# Mutating a nanobody against the nucleoid-associated protein ENO03_03250

An aspartate on a helix, close to a glycine-rich loop, was the landmark of this site on ENO03_03250, a nucleoid-associated protein from unclassified Candidatus Aminicenantes. The binder was a 120-residue nanobody. All the complexes were modelled and all the outcomes predicted from them, with nothing measured.

Target sequence, possibly one domain of the protein: MKNVMDLQKMLRSAKEMQDRLQKELAALRLEGSSGGGMVSVVLDGHKALKSIRVEPEVVNRDEVEMLQDLIVAAFNDAAAKVDEALAEKLGGLGAGLKIPGLG

Starting binder: QLQLVETGGGLVKPGGSLRLSCVVSGFISSSYNMAWVRQAPGKELEWVSDINPYNGGAYYADSVKGRFTISTDNAKNTLYLQMSSLKPEDTAVYYCARAQFEEGTARRYWGQGTQVTVSS

Folding the sequences together gives this model.
């Protein structure tokens, strides 16, 4: 039967696991692209944007909406990779536990 | 290695339709977006459309919006471009393309292209 010290150990373990997951996500780097490489982005596991590369050939003041669409497409490409990476990590955890708030 | 093969081009009259296909084979990286680009005679490459096959999100150049539709069949590793209301200005070699990230650097891949000629 559980006592107060067993509960405290369980809560500390859960906190430590959450902290490690957050650090692992922050350390991930997932790359996405659009236009066959005209725009590239890098996200971390939290989908924070770390960098963008834009080929000079798409920098045109008369085609700003095209550049915006390419950036959105590249971000969404990288975001899909983040989702896949997270699903793989949760698949390893999901063998015995689901983590609320992650999906 | 990644290989892309475009098919479906041909000669068509203005107002006509064609469907282009791109079969992807070899190593498929974690990059999900696929693109169509084209090059008209004597012109630079022009982006046409992108698709995110994870969520189906599609993006189009203004010059083709409403006339072209990009799609995928992931079971066949095939990318499509349905072209309608074709104009002489659409005459070009069409390439399917994607970037693949290797050691933090994007490498561009595209096929040999397929010729589309719109002429009366």
């Amino acid at each position: 039967m559980k006592n107060v010290m067993d509960l405290q150990k369980m809560l500390r373990s859960a906190k430590e696991m959450q902290d490690r997951l957050q650090k692992e996500l922050a350390a991930l780097r997932l790359e996405g692209s659009s236009g066959g490489g005209m725009v590239s982005v890098v996200l971390d596991g939290h989908k924070a944007l770390k960098s963008i590369r834009v080929e000079p050939e798409v920098v045109n003041r008369d085609e700003v909406e095209m550049l915006q669409d390419l950036i959105v497409a590249a971000f969404n490409d990288a975001a899909a990779k983040v989702d896949e990476a997270l699903a793989e990590k949760l698949g390893g955890l999901g063998a015995g536990l689901k983590i609320p708030g992650l999906g | 290695q990644l290989q892309l093969v475009e098919t479906g081009g041909g000669l068509v009259k203005p107002g006509g339709s064609l469907r282009l296909s791109c079969v992807v084979s070899g190593f498929i990286s974690s990059s999900y977006n696929m693109a169509w680009v084209r090059q008209a005679p004597g012109k630079e490459l022009e982006w046409v459309s992108d698709i995110n096959p994870y969520n189906g999100g599609a993006y189009y150049a203004d010059s083709v919006k409403g006339r072209f539709t990009i799609s995928t069949d992931n079971a066949k590793n095939t990318l499509y471009l349905q072209m309608s209301s074709l104009k002489p200005e659409d005459t070009a070699v069409y390439y399917c393309a994607r970037a693949q990230f290797e050691e933090g650097t994007a490498r561009r891949y595209w096929g040999q292209g397929t010729q589309v000629t719109v002429s009366s």

Numbering runs sequentially along each chain and follows no antibody scheme. In the starting model, binder Asn33 met that aspartate, target Asp77, while binder Asp50 and Arg108 reached the target's Gly35 to Gly37 loop. The binder's framework Trp47 lay against target Met38, Met66 and Leu70. Each candidate was built from and compared with the current lead, the best design up to that point.

## 1. N52Y + A99L + F101Q

The prediction for N52Y + A99L + F101Q was a probable impairment. In the binder, CDR2's Asn52 had hydrogen-bonded to the backbone of target Asn76. In CDR3, Ala99 had grazed the glycine loop, and Phe101 had covered target Glu31, Gly32, Ser33 and Ser40. The candidate could not be placed reliably, and no single mutation could be blamed. The starting design remained the lead.

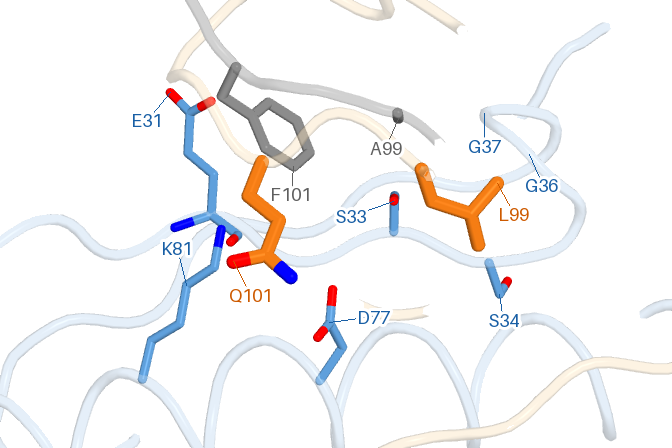
F101Q and A99L are overlaid on the earlier pose near target Glu31, Ser33 and Gly36, with old side chains gray, new ones orange and target residues blue. These views use one predicted model apiece and draw its polar contacts as dashes; the discussion ignores those that don't recur across predictions.

## 2. N33R

When N33R was applied, binding was expected to weaken. Binder Asn33, in CDR1, had hydrogen-bonded to the backbones of target Ser33 and Ala73, while its own backbone bonded to target Asp77. A short amide suits such a bridge between strand and helix, and arginine was probably too long, although its placement was uncertain. Asparagine stayed.

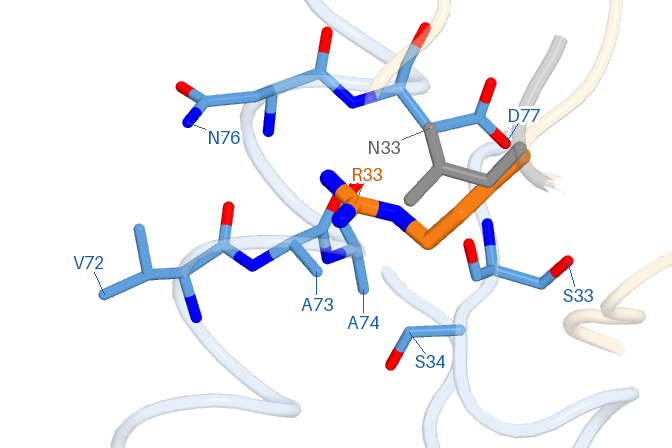
N33R is overlaid on the earlier pose among target Ser33, Ala73 and Asp77.

## 3. A99E + Q100G + F101L

Swapped into the current lead, A99E + Q100G + F101L impaired predicted binding and left no dependable pose. Binder Gln100 had made no lasting contact, but glycine could have loosened CDR3. A new charge beside the target's glycine loop, or loss of the ring over its strand, could equally have been responsible. All three mutations were dropped.

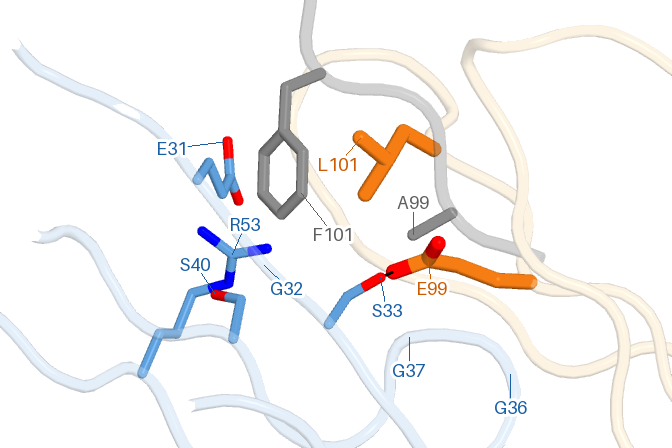
A99E and F101L are shown near target Glu31, Ser33, Gly37 and Ser40.

## 4. S31W

With S31W, the binder's predicted engagement was enhanced. Ser31 in CDR1 had brushed target Asp77 and Lys81, and the tryptophan only brushed Lys81. An indole can lie along a lysine's carbon chain, but so light a contact did not explain the gain. This candidate became the current lead.

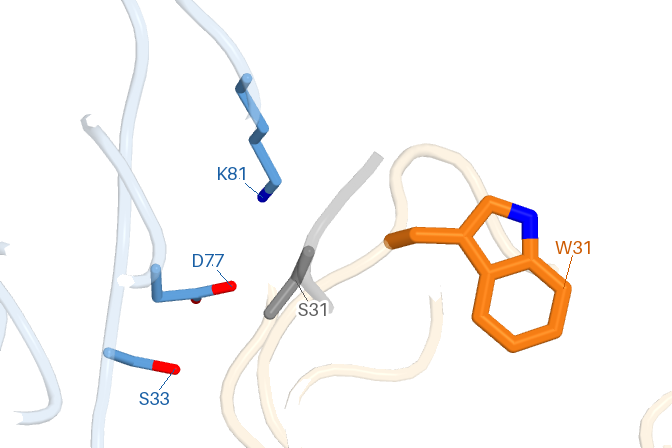
S31W is shown beside target Ser33, Asp77 and Lys81.

## 5. F101W

For F101W, the forecast was a large impairment. In the current lead, binder Phe101 rested on target Glu31 and Ser40, whereas the tryptophan variant found no convincing position. Aromatic character alone was apparently insufficient, perhaps because the wider indole fitted these strands poorly. The lead kept phenylalanine.

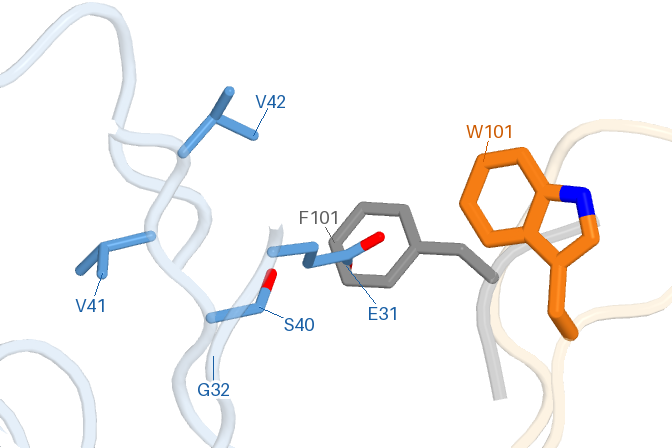
F101W is shown with target Glu31, Gly32 and Ser40.

## 6. D50R

Once D50R was introduced, modelled binding weakened sharply. Binder Asp50, in CDR2, had sat against target Ser34 and hydrogen-bonded to the backbone of target Gly35. A carboxylate is a good acceptor for a backbone NH, while arginine is a much longer, positive donor. That mismatch may explain why no reliable pose emerged. The mutation was discarded.

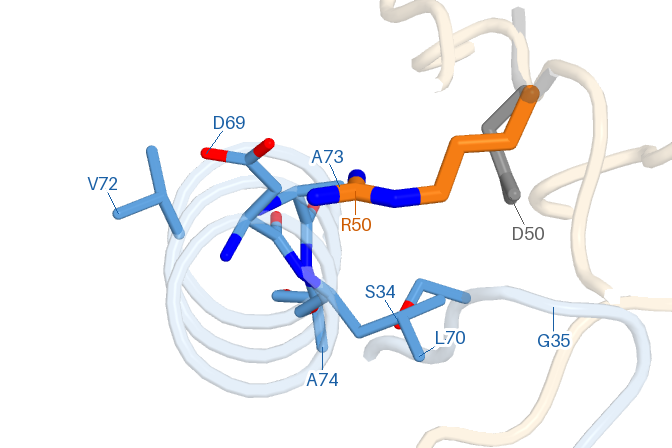
D50R is overlaid on the earlier pose near target Ser34, Gly35 and Ala73.

## 7. F101L

Placed in the current lead, F101L greatly reduced predicted binding and was rejected. The binder's ring had contacted target Glu31 and Ser40, but the leucine version could not be positioned with confidence. Leucine is hydrophobic but branched. Together with the tryptophan result, this suggested that the surface favored a flat group of about phenylalanine's size.

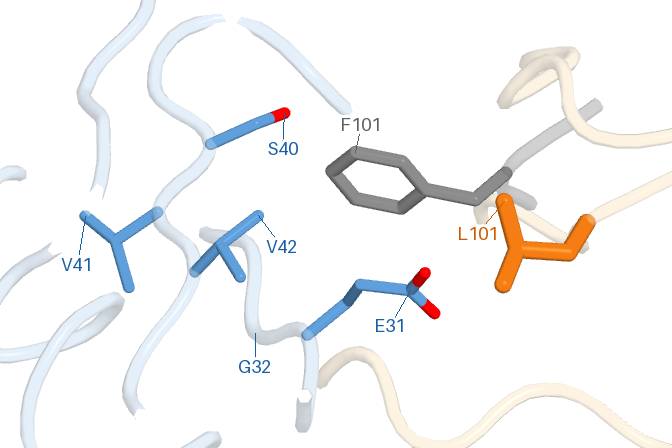
F101L is overlaid on the earlier pose beside target Glu31, Ser40 and Val42.

## 8. I28T + W31S + A106L

On taking I28T + W31S + A106L, the binder was predicted to engage better. Binder position 28 had no persistent contact before or after, and the restored Ser31 skimmed target Asp77, Lys81 and Glu84. In CDR3, Ala106 had grazed target Ser40, while Leu106 lightly met target Gly37 and Arg53. These faint contacts did not reveal which mutation helped. All three passed into the new lead.

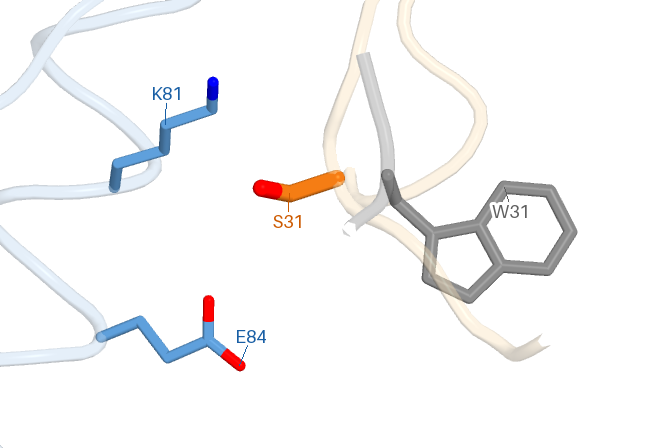
W31S is shown near target Lys81 and Glu84, with the old binder overlaid on the new pose.

## 9. A97H

A97H came out as a severe predicted impairment. Binder Ala97, at the base of CDR3, had only just reached target Gly36. Histidine bonded to the backbone of target Gly35 and pressed against Gly36 and Met38, but the pose shifted. Binder Tyr32 left target Lys81 for Gly37 and Arg53. Binder Asn33 gained a backbone bond to target Ser33 while losing its bonds to Ala73 and Asp77. The added bulk seemed to win loop contacts at the expense of the helix, and alanine was retained.

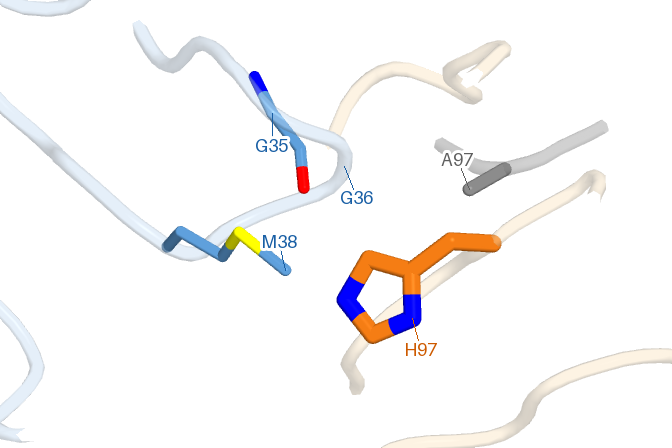
A97H is shown against target Gly35, Gly36 and Met38.

## 10. A97Q

When A97Q was applied, binding was expected to fall steeply. The binder's slight touch on target Gly36 gave way to an unresolved pose. Flexible glutamine and ring-bearing histidine had both fared badly, which pointed to a lack of room beside the loop. The lead was unchanged.

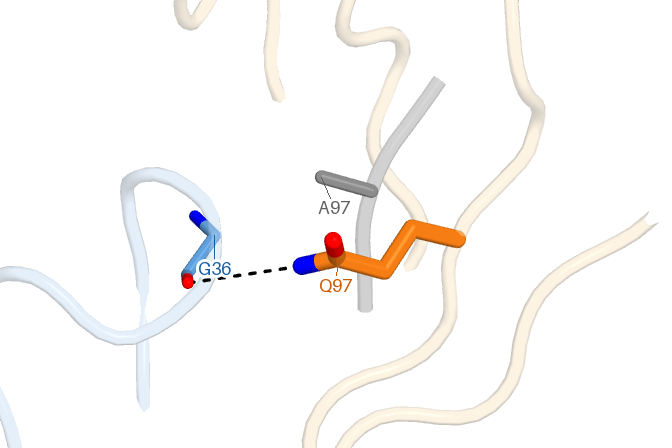
A97Q is shown next to target Gly36.

## 11. A99H

Swapped into the current lead, A99H strongly impaired computed binding and was set aside. Binder Ala99 had lain just within reach of target Ser33, Gly36 and Gly37, and histidine yielded no trustworthy complex. A light contact need not mean spare space: here the methyl group may already have filled the gap.

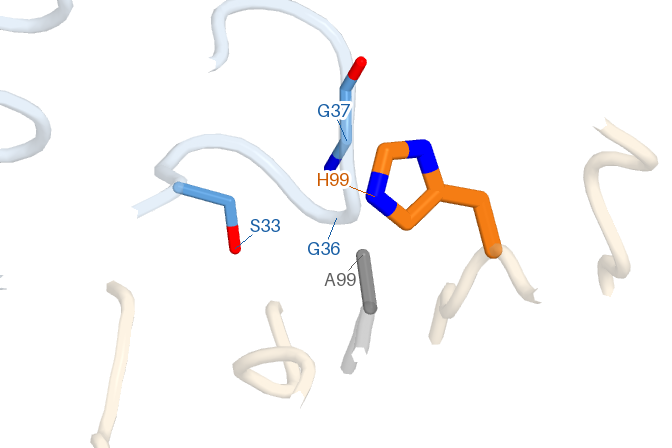
A99H is shown near target Ser33, Gly36 and Gly37.

## 12. A99N

With A99N, the binder's engagement was predicted to be much poorer. Again, alanine's light contacts with the target loop were replaced by an uncertain pose. Even a modest amide seemed too large, an inference consistent with the earlier combinations carrying leucine or glutamate here. Binder Ala99 stayed.

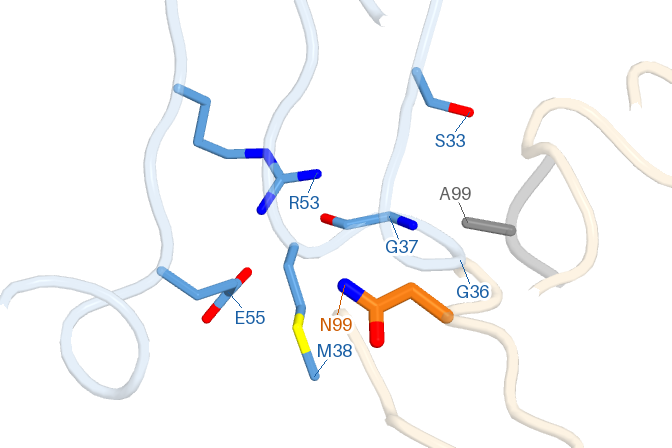
A99N is shown with target Ser33, Gly36, Gly37 and Met38.

## 13. S31F + N33V + Y54F

The prediction for S31F + N33V + Y54F was a major impairment. Binder Ser31 and Tyr54 had touched the target helix only lightly, whereas binder Asn33 had bonded to target Ser33, Ala73 and Asp77. Valine's side chain cannot hydrogen-bond, making it a plausible culprit, but the pose was unreliable and the mutations were not separated. None was kept.

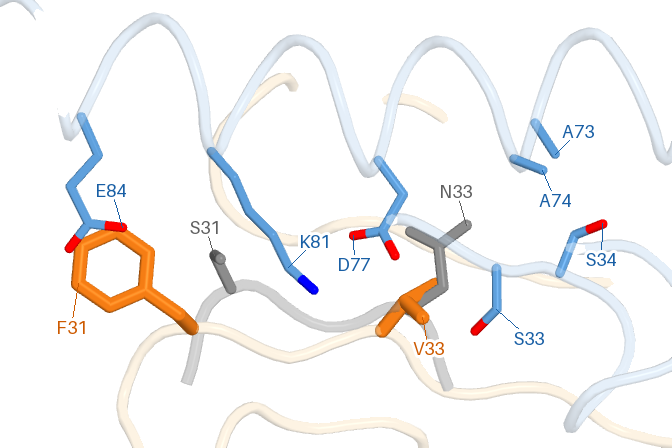
N33V and S31F are overlaid on the earlier pose near target Ser33, Ala73, Asp77 and Lys81.

## 14. P53S

When P53S was applied, binding was expected to strengthen. Neither proline nor serine at this CDR2 position held a contact with the target. The gains appeared in CDR1, where the backbone of binder Ser30 now hydrogen-bonded to target Lys81, and binder Ser31 to target Ser33 and Asp77. Removing proline's constraint may have let the neighboring loop settle closer. This candidate became the current lead.

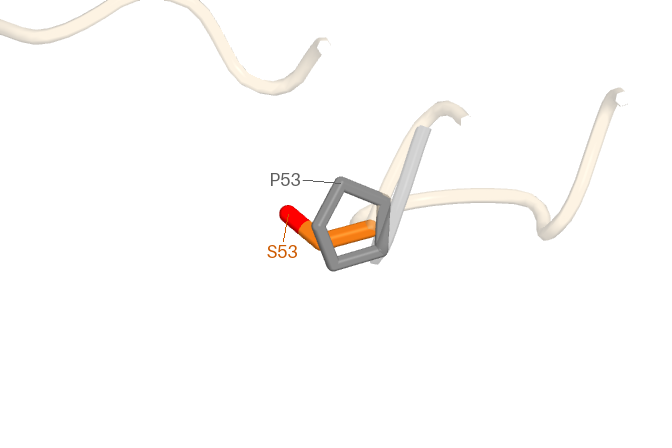
P53S is shown with no target residue close enough to be drawn.

## 15. N52L

Introduced into the current lead, N52L sharply lowered predicted binding. Binder Asn52 by now hydrogen-bonded to target Asp77, while leucine merely lay against Asn76 and Asp77. The new bonds from binder Ser30 and Ser31 also vanished. Binder Trp47 gained contact with target Gly35, and binder Phe101 with target Ser40, but this apparently could not offset the lost polar partners. Asparagine was kept.

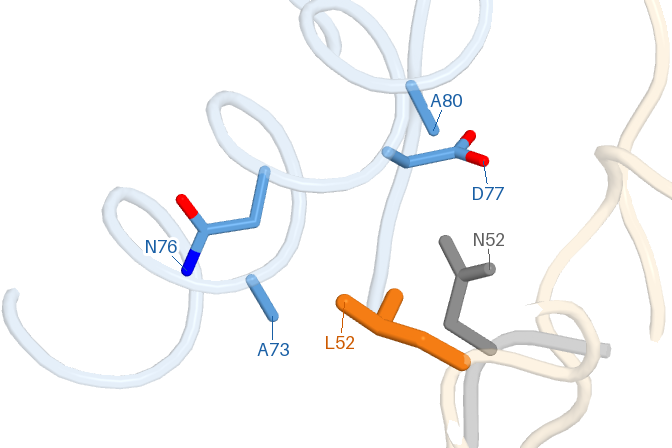
N52L is shown beside target Ala73, Asn76, Asp77 and Ala80.

## 16. L106E

On taking L106E, the binder was predicted to engage far less well. Its Leu106 had rested on target Gly37, whereas glutamate only skimmed target Ser33, Gly37 and Ser40. Binder Arg108 lost its bond to the backbone of target Gly36 and switched its salt bridge from target Glu57 to Glu55. Binder Ser31 also lost a bond to target Ser33, although binder Lys65 gained a salt bridge with target Asp69. A negative charge near this acidic surface may have unsettled CDR3. Leucine stayed.

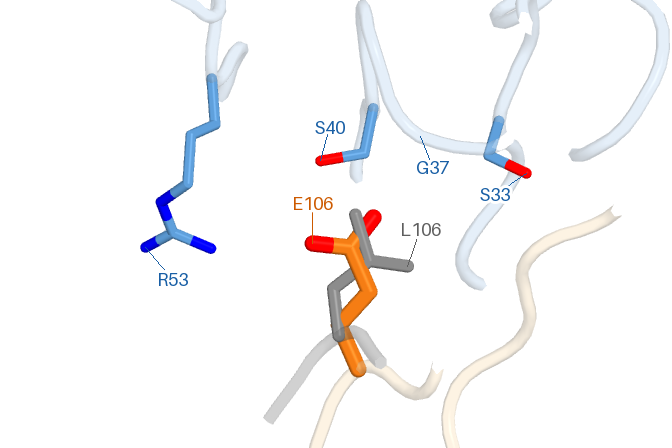
L106E is shown near target Ser33, Gly37, Ser40 and Arg53.

## 17. Y32H + N33R + A35S

For Y32H + N33R + A35S, the forecast was a heavy loss of binding. In CDR1, Tyr32 had lain along the target helix, Asn33 had bridged helix and strand, and Ala35 had met target Gly35. No dependable pose remained. N33R had been unfavorable alone and probably contributed, but the effects of the other two were unknown. The lead stood.

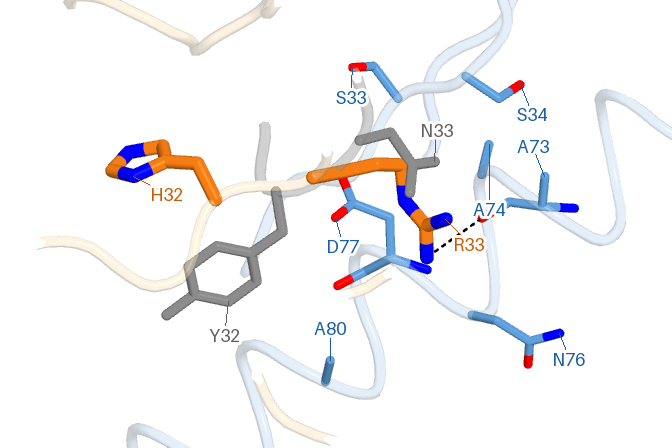
N33R and Y32H are shown among target Ser33, Ala73, Asp77 and Ala80.

## 18. Y32F

When Y32F was applied, binding was expected to stay about the same. Binder Phe32 preserved the backbone bond to target Asp77 and the contacts with Ala80 and Lys81. It lost tyrosine's hydrogen bond to target Glu84 but still lay against that residue, suggesting that ring and backbone mattered more than the hydroxyl. With no clear gain, the lead kept tyrosine.

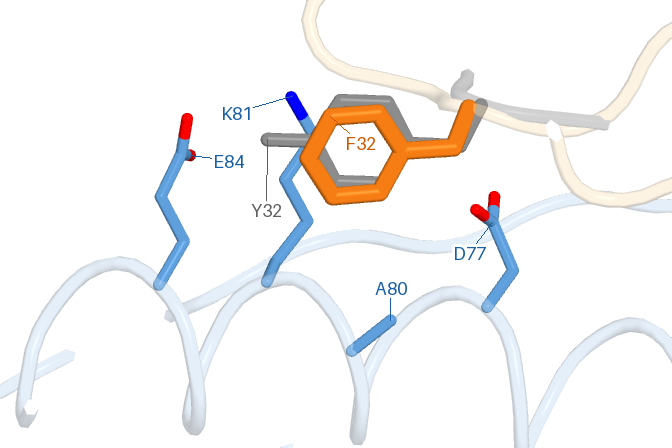
Y32F is shown against target Asp77, Ala80, Lys81 and Glu84.

## 19. S31F

Swapped into the current lead, S31F greatly impaired predicted binding and was dropped. Binder Ser31 had hydrogen-bonded to target Ser33 and Asp77, while phenylalanine held no contact. Binder Ser30 lost its bond to target Lys81, and binder Tyr32 lost its hold on target Asp77 and Ala80, though binder Phe101 gained contact with target Ser40. Tryptophan had helped at position 31 before the serine formed these bonds, so the cost of a bulky ring probably depended on how closely CDR1 was seated.

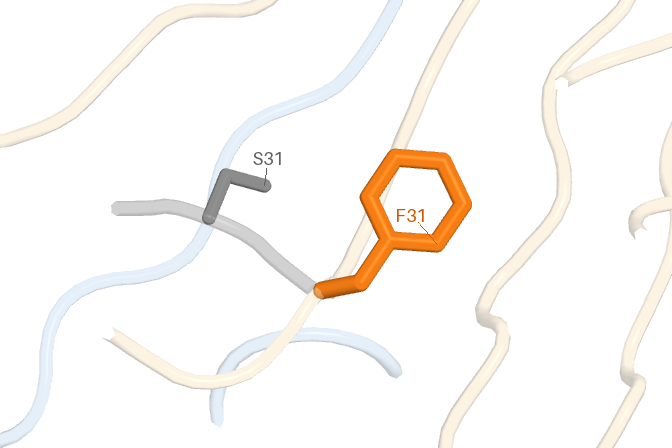
S31F is shown with the old binder overlaid on the new pose and no target residue near enough to draw.

## The final design and what this target wants

The best design was candidate 14, which carried I28T + P53S + A106L relative to the start. It was predicted to bind far better than the starting binder, and its interface was modelled with confidence.

Final binder: QLQLVETGGGLVKPGGSLRLSCVVSGFTSSSYNMAWVRQAPGKELEWVSDINSYNGGAYYADSVKGRFTISTDNAKNTLYLQMSSLKPEDTAVYYCARAQFEEGTLRRYWGQGTQVTVSS

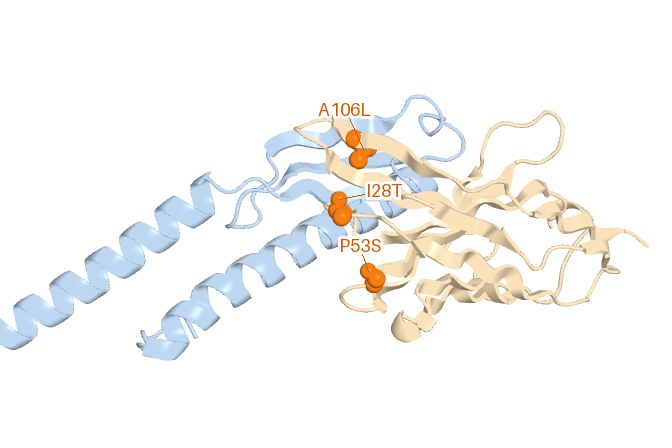
The final complex is shown with the target pale blue, the binder pale orange and the side chains that differ from the start as orange spheres.

Around target Asp77 and Ser33, the predictions favored small hydrogen-bonding side chains: binder Asn33, Asn52 and, once serine had replaced proline at 53, Ser31. Along the helix they accepted either tyrosine or phenylalanine at binder position 32, while over the strands they preferred Phe101 to tryptophan or leucine.

At the glycine loop, they favored binder Asp50 as a backbone partner, alanines at 97 and 99, and leucine over glutamate at 106. Binder Trp47, Tyr59 and Arg108 also carried the modelled interface, although they were never mutated.

The predictions argued against crowding the glycine loop, putting arginine at binder position 33 or 50, and exchanging the polar partners of target Asp77 for hydrophobic side chains.